The starting design is a 75-residue helical minibinder set against Migration and invasion enhancer 1 from Acalyptratae. Every structure and every verdict on binding here comes from computation, and none from experiment.

Target sequence: MVKVEVEYCGVCNFSGQCHLLREFLLASSPDLDISCHKGRRGSFEVAIDGQLVHSKLSCLAFPQHASVLAQVQKAERGEPVEKVLEQPIKDCVVM

Starting binder sequence: SYARIVRRYITDIVRSMRGEMSPDAVHNAWNMLVMARESGNLLKYALNLIMEEYPHISDRLKRKMREFIKVLEQQ

Computed backbone of the complex, before any changes:
């Protein structure tokens, strides 16, 4: 069973981002062991089986959900996990 | 179509959020909606999470979000 651990910034209100990622992953991998924990300011750090695959502290962006799922699925097959693709930082809001 | 409807509701809701939420809160909520836009079920989940995280938003904004949820249930 693959374990995903997410450290998120509580004061930034990133708990919702973690819950959203969790819901997305569970839809495709319902037996996934995923947990969200408050941590460092500015954080959104995703580890799969103890290996860090995304760091908002380093890249300043949230991860793409589909990319996280792809690495979870690799871990489920016993394959090495790799860094995930980032969500673009720049404002894409329609206006 | 689904994509057009979703874009229209997200745009309207985010515009309303800018009128009563801080820029950081608007950006966070907008990111949640964009990240969820592929799935009606995930969008409904995101909208409910936003209302839980920001319980003091106006009744007008909550009604827009609940209206969007109803539209998503019809898709």
């Amino acid at each position: 069973m693959v374990k995903v651990e997410v450290e998120y910034c509580g004061v930034c209100n990133f708990s919702g981002q973690c819950h959203l990622l969790r819901e997305f992953l569970l839809a495709s991998s319902p037996d996934l062991d995923i947990s969200c924990h408050k941590g460092r300011r500015g954080s959104f750090e995703v580890a799969i089986d103890g290996q860090l695959v995304h760091s908002k502290l380093s890249c300043l962006a949230f991860p793409q959900h589909a990319s996280v799922l792809a690495q979870v699925q690799k871990a489920e097959r016993g394959e090495p996990v790799e860094k995930v693709l980032e969500q673009p930082i720049k404002d894409c809001v329609v206006m | 179509s689904y994509a057009r409807i979703v874009r229209r509701y997200i745009t309207d809701i985010v515009r309303s959020m800018r009128g009563e939420m801080s820029p950081d809160a608007v950006h966070n909520a907008w990111n949640m909606l964009v990240m969820a836009r592929e799935s009606g079920n995930l969008l409904k989940y995101a909208l409910n999470l936003i209302m839980e995280e920001y319980p003091h938003i106006s009744d007008r904004l909550k009604r827009k979000m609940r209206e969007f949820i109803k539209v998503l249930e019809q898709q």

The binder rests mainly on its second and third helices. On helix 2, Asn28 hydrogen-bonds to the target's Gln17 and Asn13 backbone, Met32 lies over target Gly16 and Leu20, Ala36 meets the same leucine, and Met35 reaches target His65. On helix 3, Leu42 and Tyr45 between them cover the target's helical face at His19, Leu20, Glu23 and Phe24. Near the target's C-terminus, binder Arg18 and Trp30 touch Val93 and Cys92 respectively. Each round edits the best binder so far, called the parent.

Round 1 makes Met32Trp, and predicted binding is reduced. The methionine on helix 2 fits against target Gly16 and Leu20, whereas the tryptophan variant cannot be placed with confidence. A glycine lets a neighbouring helix come close, and a rigid indole is probably too bulky for that space. Met32 stays.

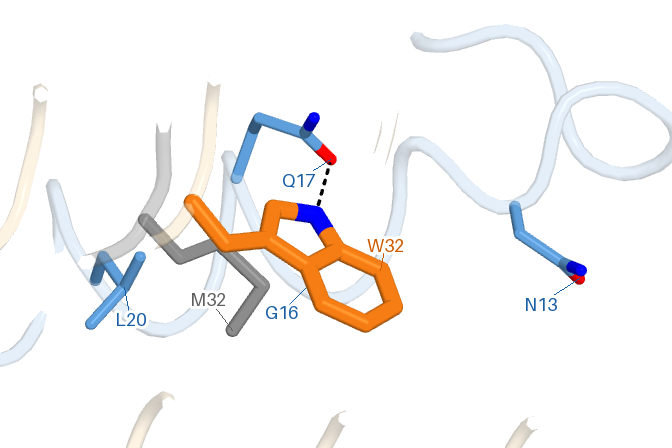
Met32Trp beside target Asn13, Gly16, Gln17 and Leu20, with the old side chain in gray, the new one in orange and target residues in blue. In every panel, a dashed line is a polar contact in that particular model; some don't hold up in repeat predictions, and the text doesn't count them.

Round 2 tries Glu53Leu, which scores above the parent. On helix 3, the glutamate only grazes target Asn13 and Ser15, and the leucine is similarly loose against target Ser15 and Gly16. Binder Trp30 and Ala36 also lose their packing on target Cys92 and Leu20, so the contacts do not account for the gain. Leu53 is carried forward.

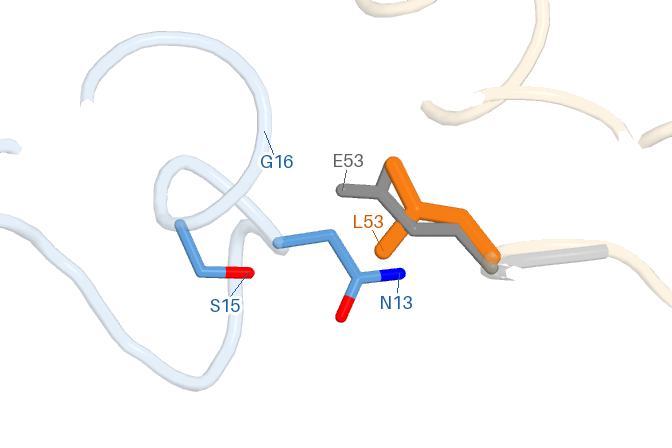
Glu53Leu near target Asn13, Ser15 and Gly16.

Round 3 combines Tyr45Leu with Leu53Asp, and the modelled interaction gets much stronger. At position 45, leucine keeps the tyrosine's contacts with target Leu20 and Glu23 but gives up His19. Further along helix 3, Asp53 replaces a glancing touch with a hydrogen bond to the backbone of target Gly16, and binder Ala36 returns to target Leu20. A smaller hydrophobe and a short polar anchor may let the helices seat more closely, though neither edit can be credited alone. Both enter the parent.

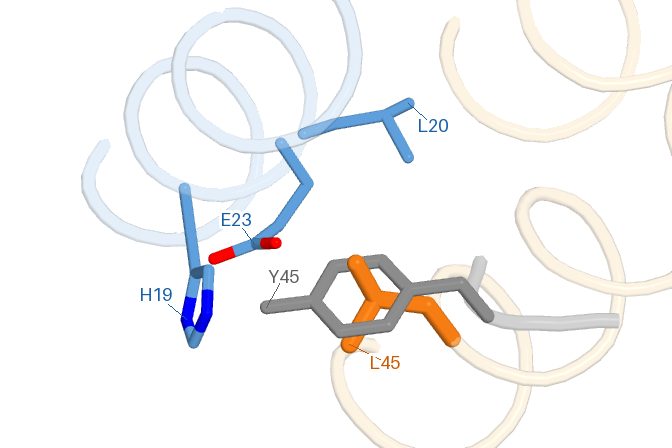
Tyr45Leu facing target His19, Leu20 and Glu23.

Round 4 pairs Leu42Met with Ala46Trp, giving what is expected to be a much weaker binder. In the parent, both helix 3 residues contact target Leu20, and Leu42 also meets target Phe24. The variant has no reliable bound arrangement. Crowding from a tryptophan in an alanine's space is a plausible cause, but the methionine may contribute. Neither edit is kept.

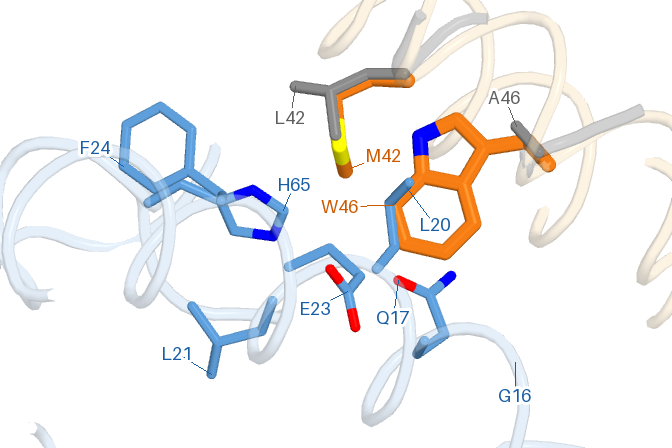
Leu42Met and Ala46Trp laid onto the parent's pose, around target Leu20, Leu21, Glu23, Phe24 and His65.

In round 5, His27Leu is expected to hurt binding. The histidine on helix 2 brushes target Asp91, while the leucine finds no lasting partner. Binder Leu45 picks up target His19, but Ala36 and Leu42 both come away from target Leu20. An edit at this polar edge therefore seems able to shift the packing at the centre. The parent keeps His27.

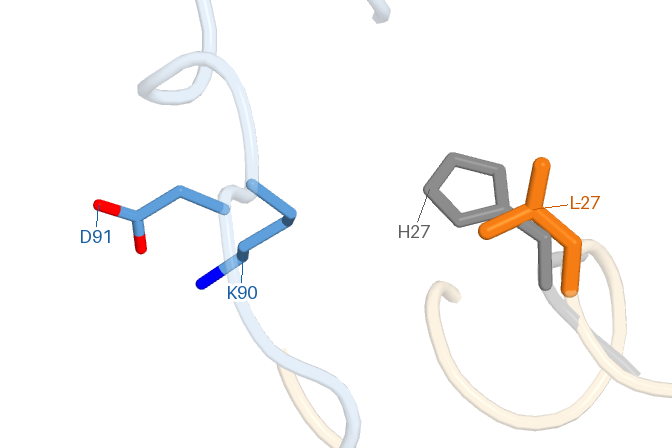
His27Leu near target Lys90 and Asp91.

Round 6 introduces Asn31Gln and leaves predicted binding essentially unchanged. The asparagine on helix 2 hydrogen-bonds to target Gln17, whereas the longer amide only skims target Gln17, Gln87, Pro88 and Ile89. Binder Ile10 and Trp30 gain contact with target Val94, which may offset the lost bond. The edit is not carried forward.

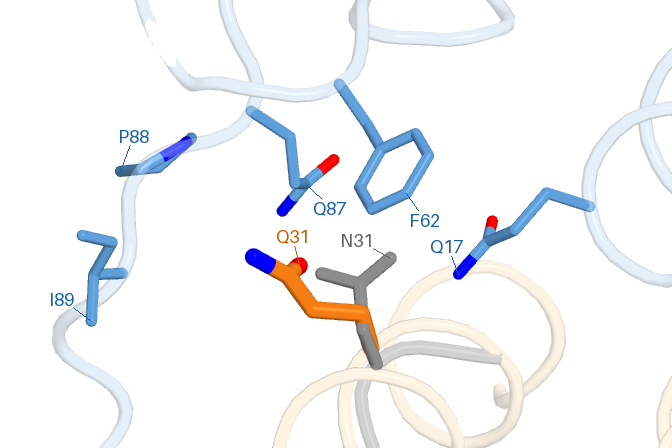
Asn31Gln among target Gln17, Phe62, Gln87, Pro88 and Ile89.

Round 7, Ala46Glu, scores far below the parent. The alanine's methyl group sits against target Leu20, and with glutamate there the binder finds no dependable placement. The likely difficulty is burying a larger, charged group against a hydrocarbon side chain, where it would shed water without gaining a polar partner. Ala46 remains.

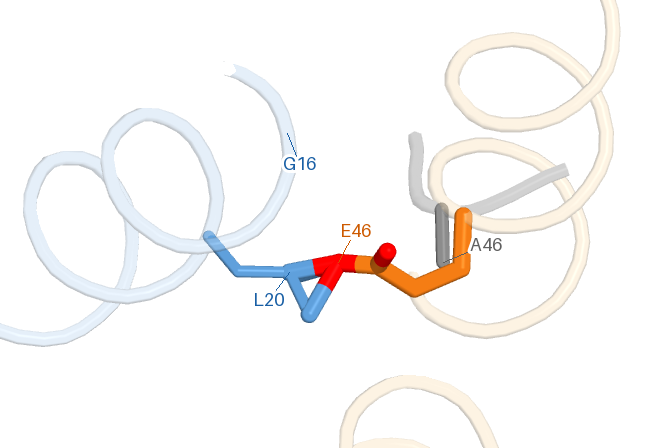
Ala46Glu beside target Gly16 and Leu20.

With Leu49Gln in round 8, the modelled interaction gets weaker. The leucine on helix 3 lies across target Gly16 and His19. Glutamine holds on to the glycine and hydrogen-bonds to the histidine, while binder Ala36 loses target Leu20. The new bond apparently does not repay the loss of nonpolar surface, and leucine is retained.

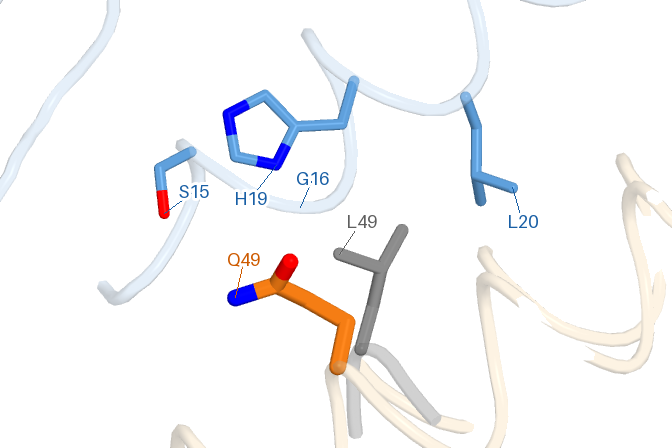
Leu49Gln against target Ser15, Gly16, His19 and Leu20.

Round 9 makes Asn28Gln, and predicted binding is sharply reduced. In the parent, this helix 2 asparagine hydrogen-bonds to the target's Asn13 backbone, rests on target Phe14, and engages target Gln17 through both side chain and backbone. The glutamine variant cannot be positioned reliably. Since the amide is conserved, the network probably depends on exact reach, which an extra methylene upsets. Asn28 stays.

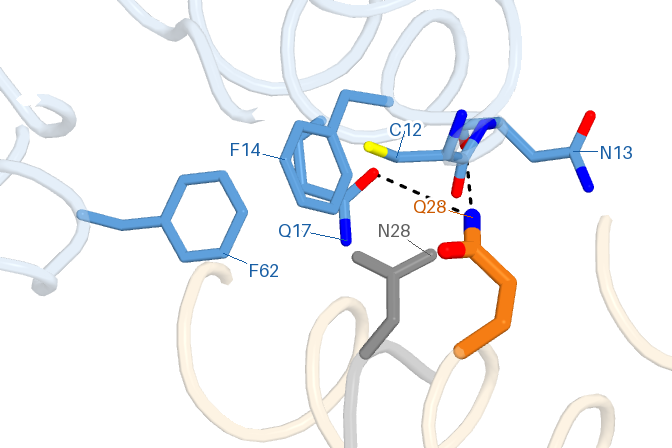
Asn28Gln among target Cys12, Asn13, Phe14, Gln17 and Phe62.

Round 10 brings Met35His and Tyr54Ser together, and the pair is expected to hurt binding badly. Met35 on helix 2 contacts target Phe62, His65 and Gln87, while Tyr54, in the loop after helix 3, leans on target Asn13. No convincing complex emerges for the variant. Both replacements shorten the reach of a packing residue, but their effects cannot be separated. Both are dropped.

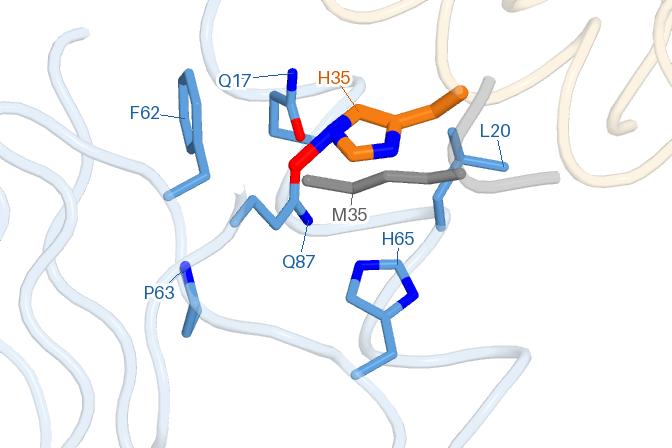
Met35His near target Phe62, Pro63, His65 and Gln87.

In round 11, Met32Phe with Leu45His scores far below the parent. Met32 spans target Gly16, Gln17 and Leu20, and Leu45 covers target Leu20 and Glu23; after the edits, the binding geometry is uncertain. Rigid rings may fit around the target leucine less well than aliphatic chains do, although either edit could be responsible. The parent stands.

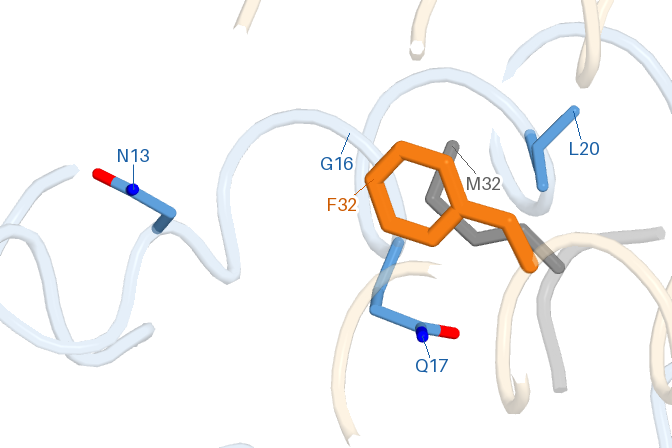
Met32Phe beside target Asn13, Gly16, Gln17 and Leu20.

Round 12 combines Asn28Met and Leu45Ser, and the modelled interaction gets much weaker. No trustworthy pose remains. Methionine cannot reproduce the asparagine's side-chain hydrogen bonds to target Asn13 and Gln17, and serine offers little to cover target Leu20. Either loss could explain the result, and neither edit is taken up.

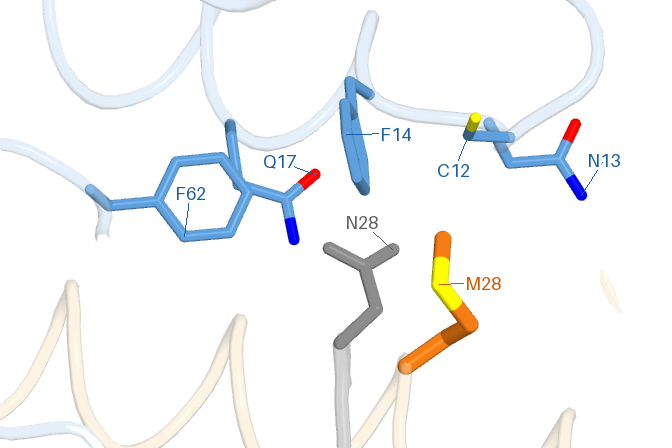
Asn28Met among target Cys12, Asn13, Phe14, Gln17 and Phe62.

Round 13 tests Met35Asn, and the variant is expected to be a far weaker binder. The methionine's contacts with target Phe62, His65 and Gln87 give way to an uncertain placement of the whole binder. Asparagine may be too short to reach this patch, giving up the packing with nothing in return. The parent is unaltered.

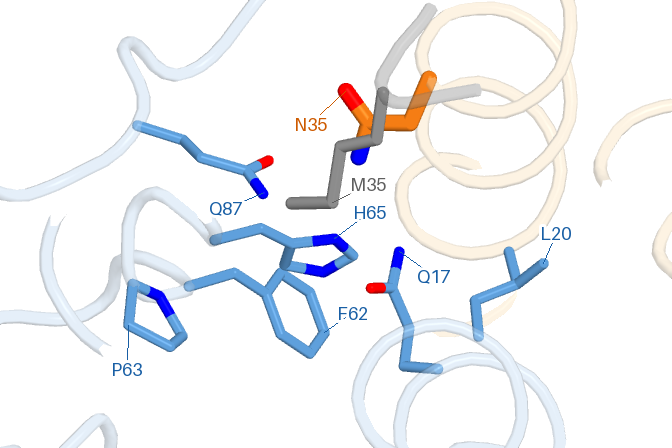
Met35Asn near target Phe62, Pro63, His65 and Gln87.

Round 14 makes Met32Ile, and predicted binding is greatly reduced. Where methionine lies along target Gly16, Gln17 and Leu20, isoleucine yields no well-defined complex. The two are similar in size and both hydrophobic, so shape is the likely issue. Taken with the aromatic replacements, this suggests that the site suits a slim, flexible, unbranched chain. Met32 is kept.

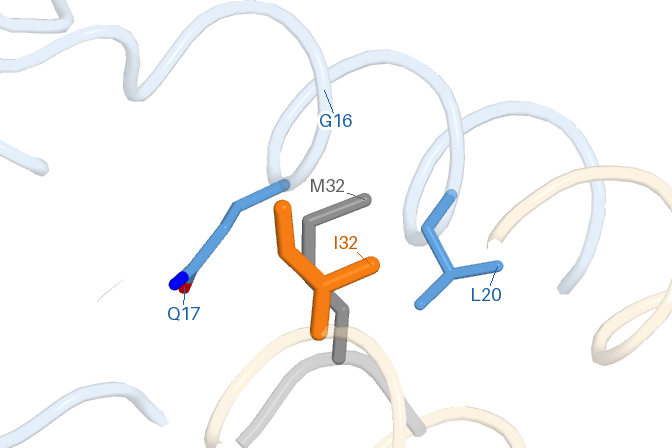
Met32Ile against target Gly16, Gln17 and Leu20.

In round 15, Arg18Met scores about level with the parent. The arginine on helix 1 has only a faint contact with target Val93 at this stage. Methionine settles against target Met95, and binder Asn31 gains a hydrogen bond to target Gln87. These additions bring no clear predicted benefit, so Arg18 remains.

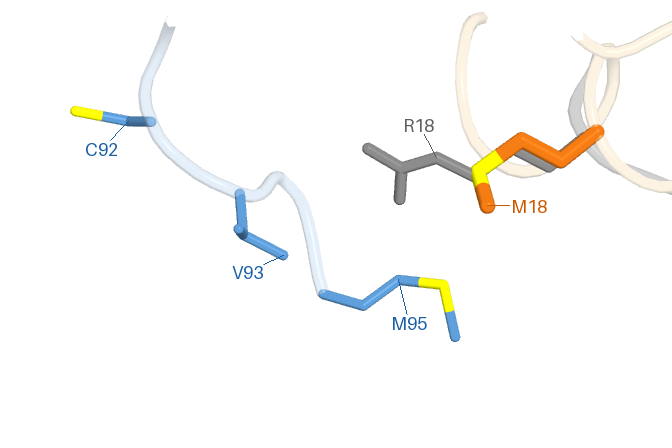
Arg18Met near target Cys92, Val93 and Met95.

Round 16 pairs Arg18Val with Tyr54Phe, and predicted binding is reduced. Valine loses even the arginine's light touch on target Val93, and phenylalanine, lacking the hydroxyl, only grazes target Asn13 where tyrosine rests against it. Binder Asn31 gains a bond to target Gln87, but Ala36 leaves target Leu20. Looser contact at either edge could be the cause. Neither edit is retained.

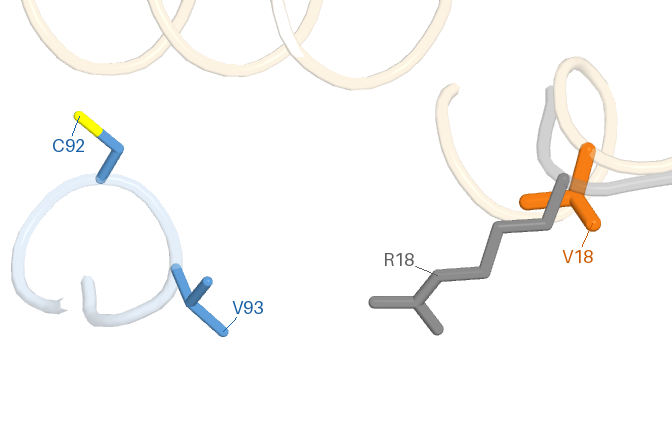
Arg18Val near target Cys92 and Val93.

Round 17 tries Asn31Gly, which is expected to hurt binding considerably. The hydrogen bond to target Gln17 disappears, leaving marginal contact with that residue and target Gln87. Binder Leu49 gains target Leu20, but Ala36 and Leu42 lose it. Glutamine also gives up the bond and is tolerated, so the larger problem may be the missing side chain or glycine's tendency to loosen a helix. Asn31 stays.

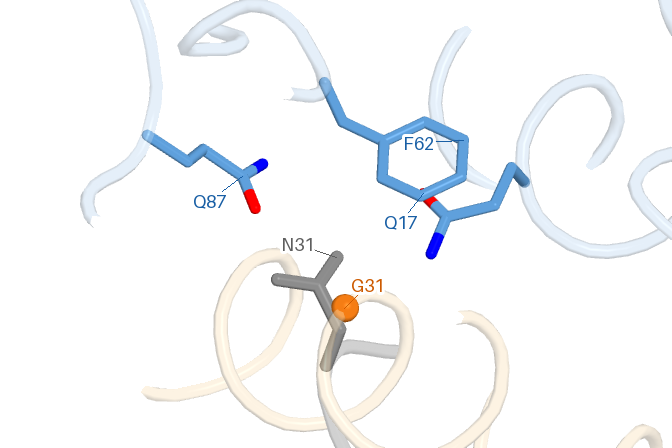
Asn31Gly beside target Gln17, Phe62 and Gln87.

Round 18 makes Met35Gln, and predicted binding is greatly improved. Glutamine keeps the methionine's packing against target His65 and Gln87, gives up Phe62, and adds hydrogen bonds to the target backbone at Pro63 and His65. Binder Leu49 also gains target Leu20. Glutamine has roughly methionine's reach with a polar tip, and the contrast with asparagine suggests that the amide helps only when it extends far enough to meet the backbone. Gln35 joins the parent.

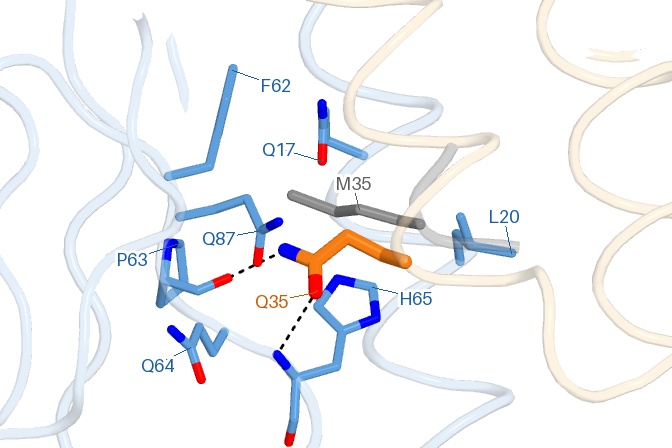
Met35Gln beside target Phe62, Pro63, Gln64, His65 and Gln87.

Round 19 introduces Val34Thr, which scores far below the parent. The valine on helix 2 makes only slight contact with target Gln87, yet the threonine variant has no reliable bound pose. The contacts do not explain so large an effect; a hydroxyl in place of a methyl might disturb the binder's own packing. Val34 is retained.

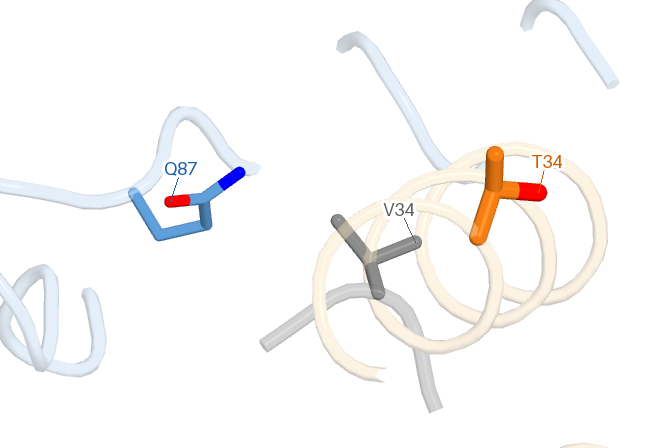
Val34Thr laid onto the parent's pose, near target Gln87.

The best design overall is the one from round 18, which differs from the start by Met35Gln, Tyr45Leu and Glu53Asp. It is expected to be a much stronger binder than the starting design, and its interface is predicted with confidence.

Final binder sequence: SYARIVRRYITDIVRSMRGEMSPDAVHNAWNMLVQARESGNLLKLALNLIMEDYPHISDRLKRKMREFIKVLEQQ

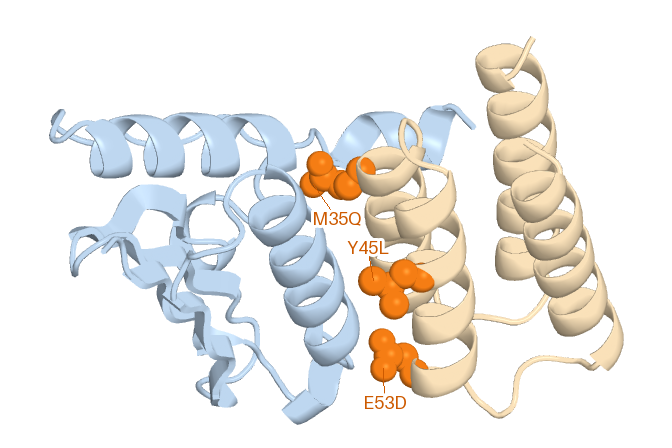
The whole final complex, with the target in pale blue, the binder in pale orange and the side chains that differ from the start as orange spheres.

The predictions favor a binder that surrounds target Gly16 and Leu20 with closely fitted aliphatic side chains: flexible methionine at 32, alanines at 36 and 46, and leucines at 42, 45 and 49. Around that core they favor polar groups of particular lengths. Binder Asn28 anchors to target Asn13 and Gln17, Asn31 supports it at Gln17 (glutamine is tolerated at 31), and Gln35 reaches the target backbone at Pro63 and His65. Binder Asp53 bonds to the backbone of target Gly16, though its benefit is seen only together with Leu45.

The predictions disfavor bulky or branched residues at binder position 32, glutamate at 46, glutamine at 49, a longer amide at 28, a shorter one at 35, and glycine at 31. At the edges, position 18 accepts arginine or methionine, but His27 and Val34 are best left in place, since replacing even these lightly engaged residues weakens the modelled interaction.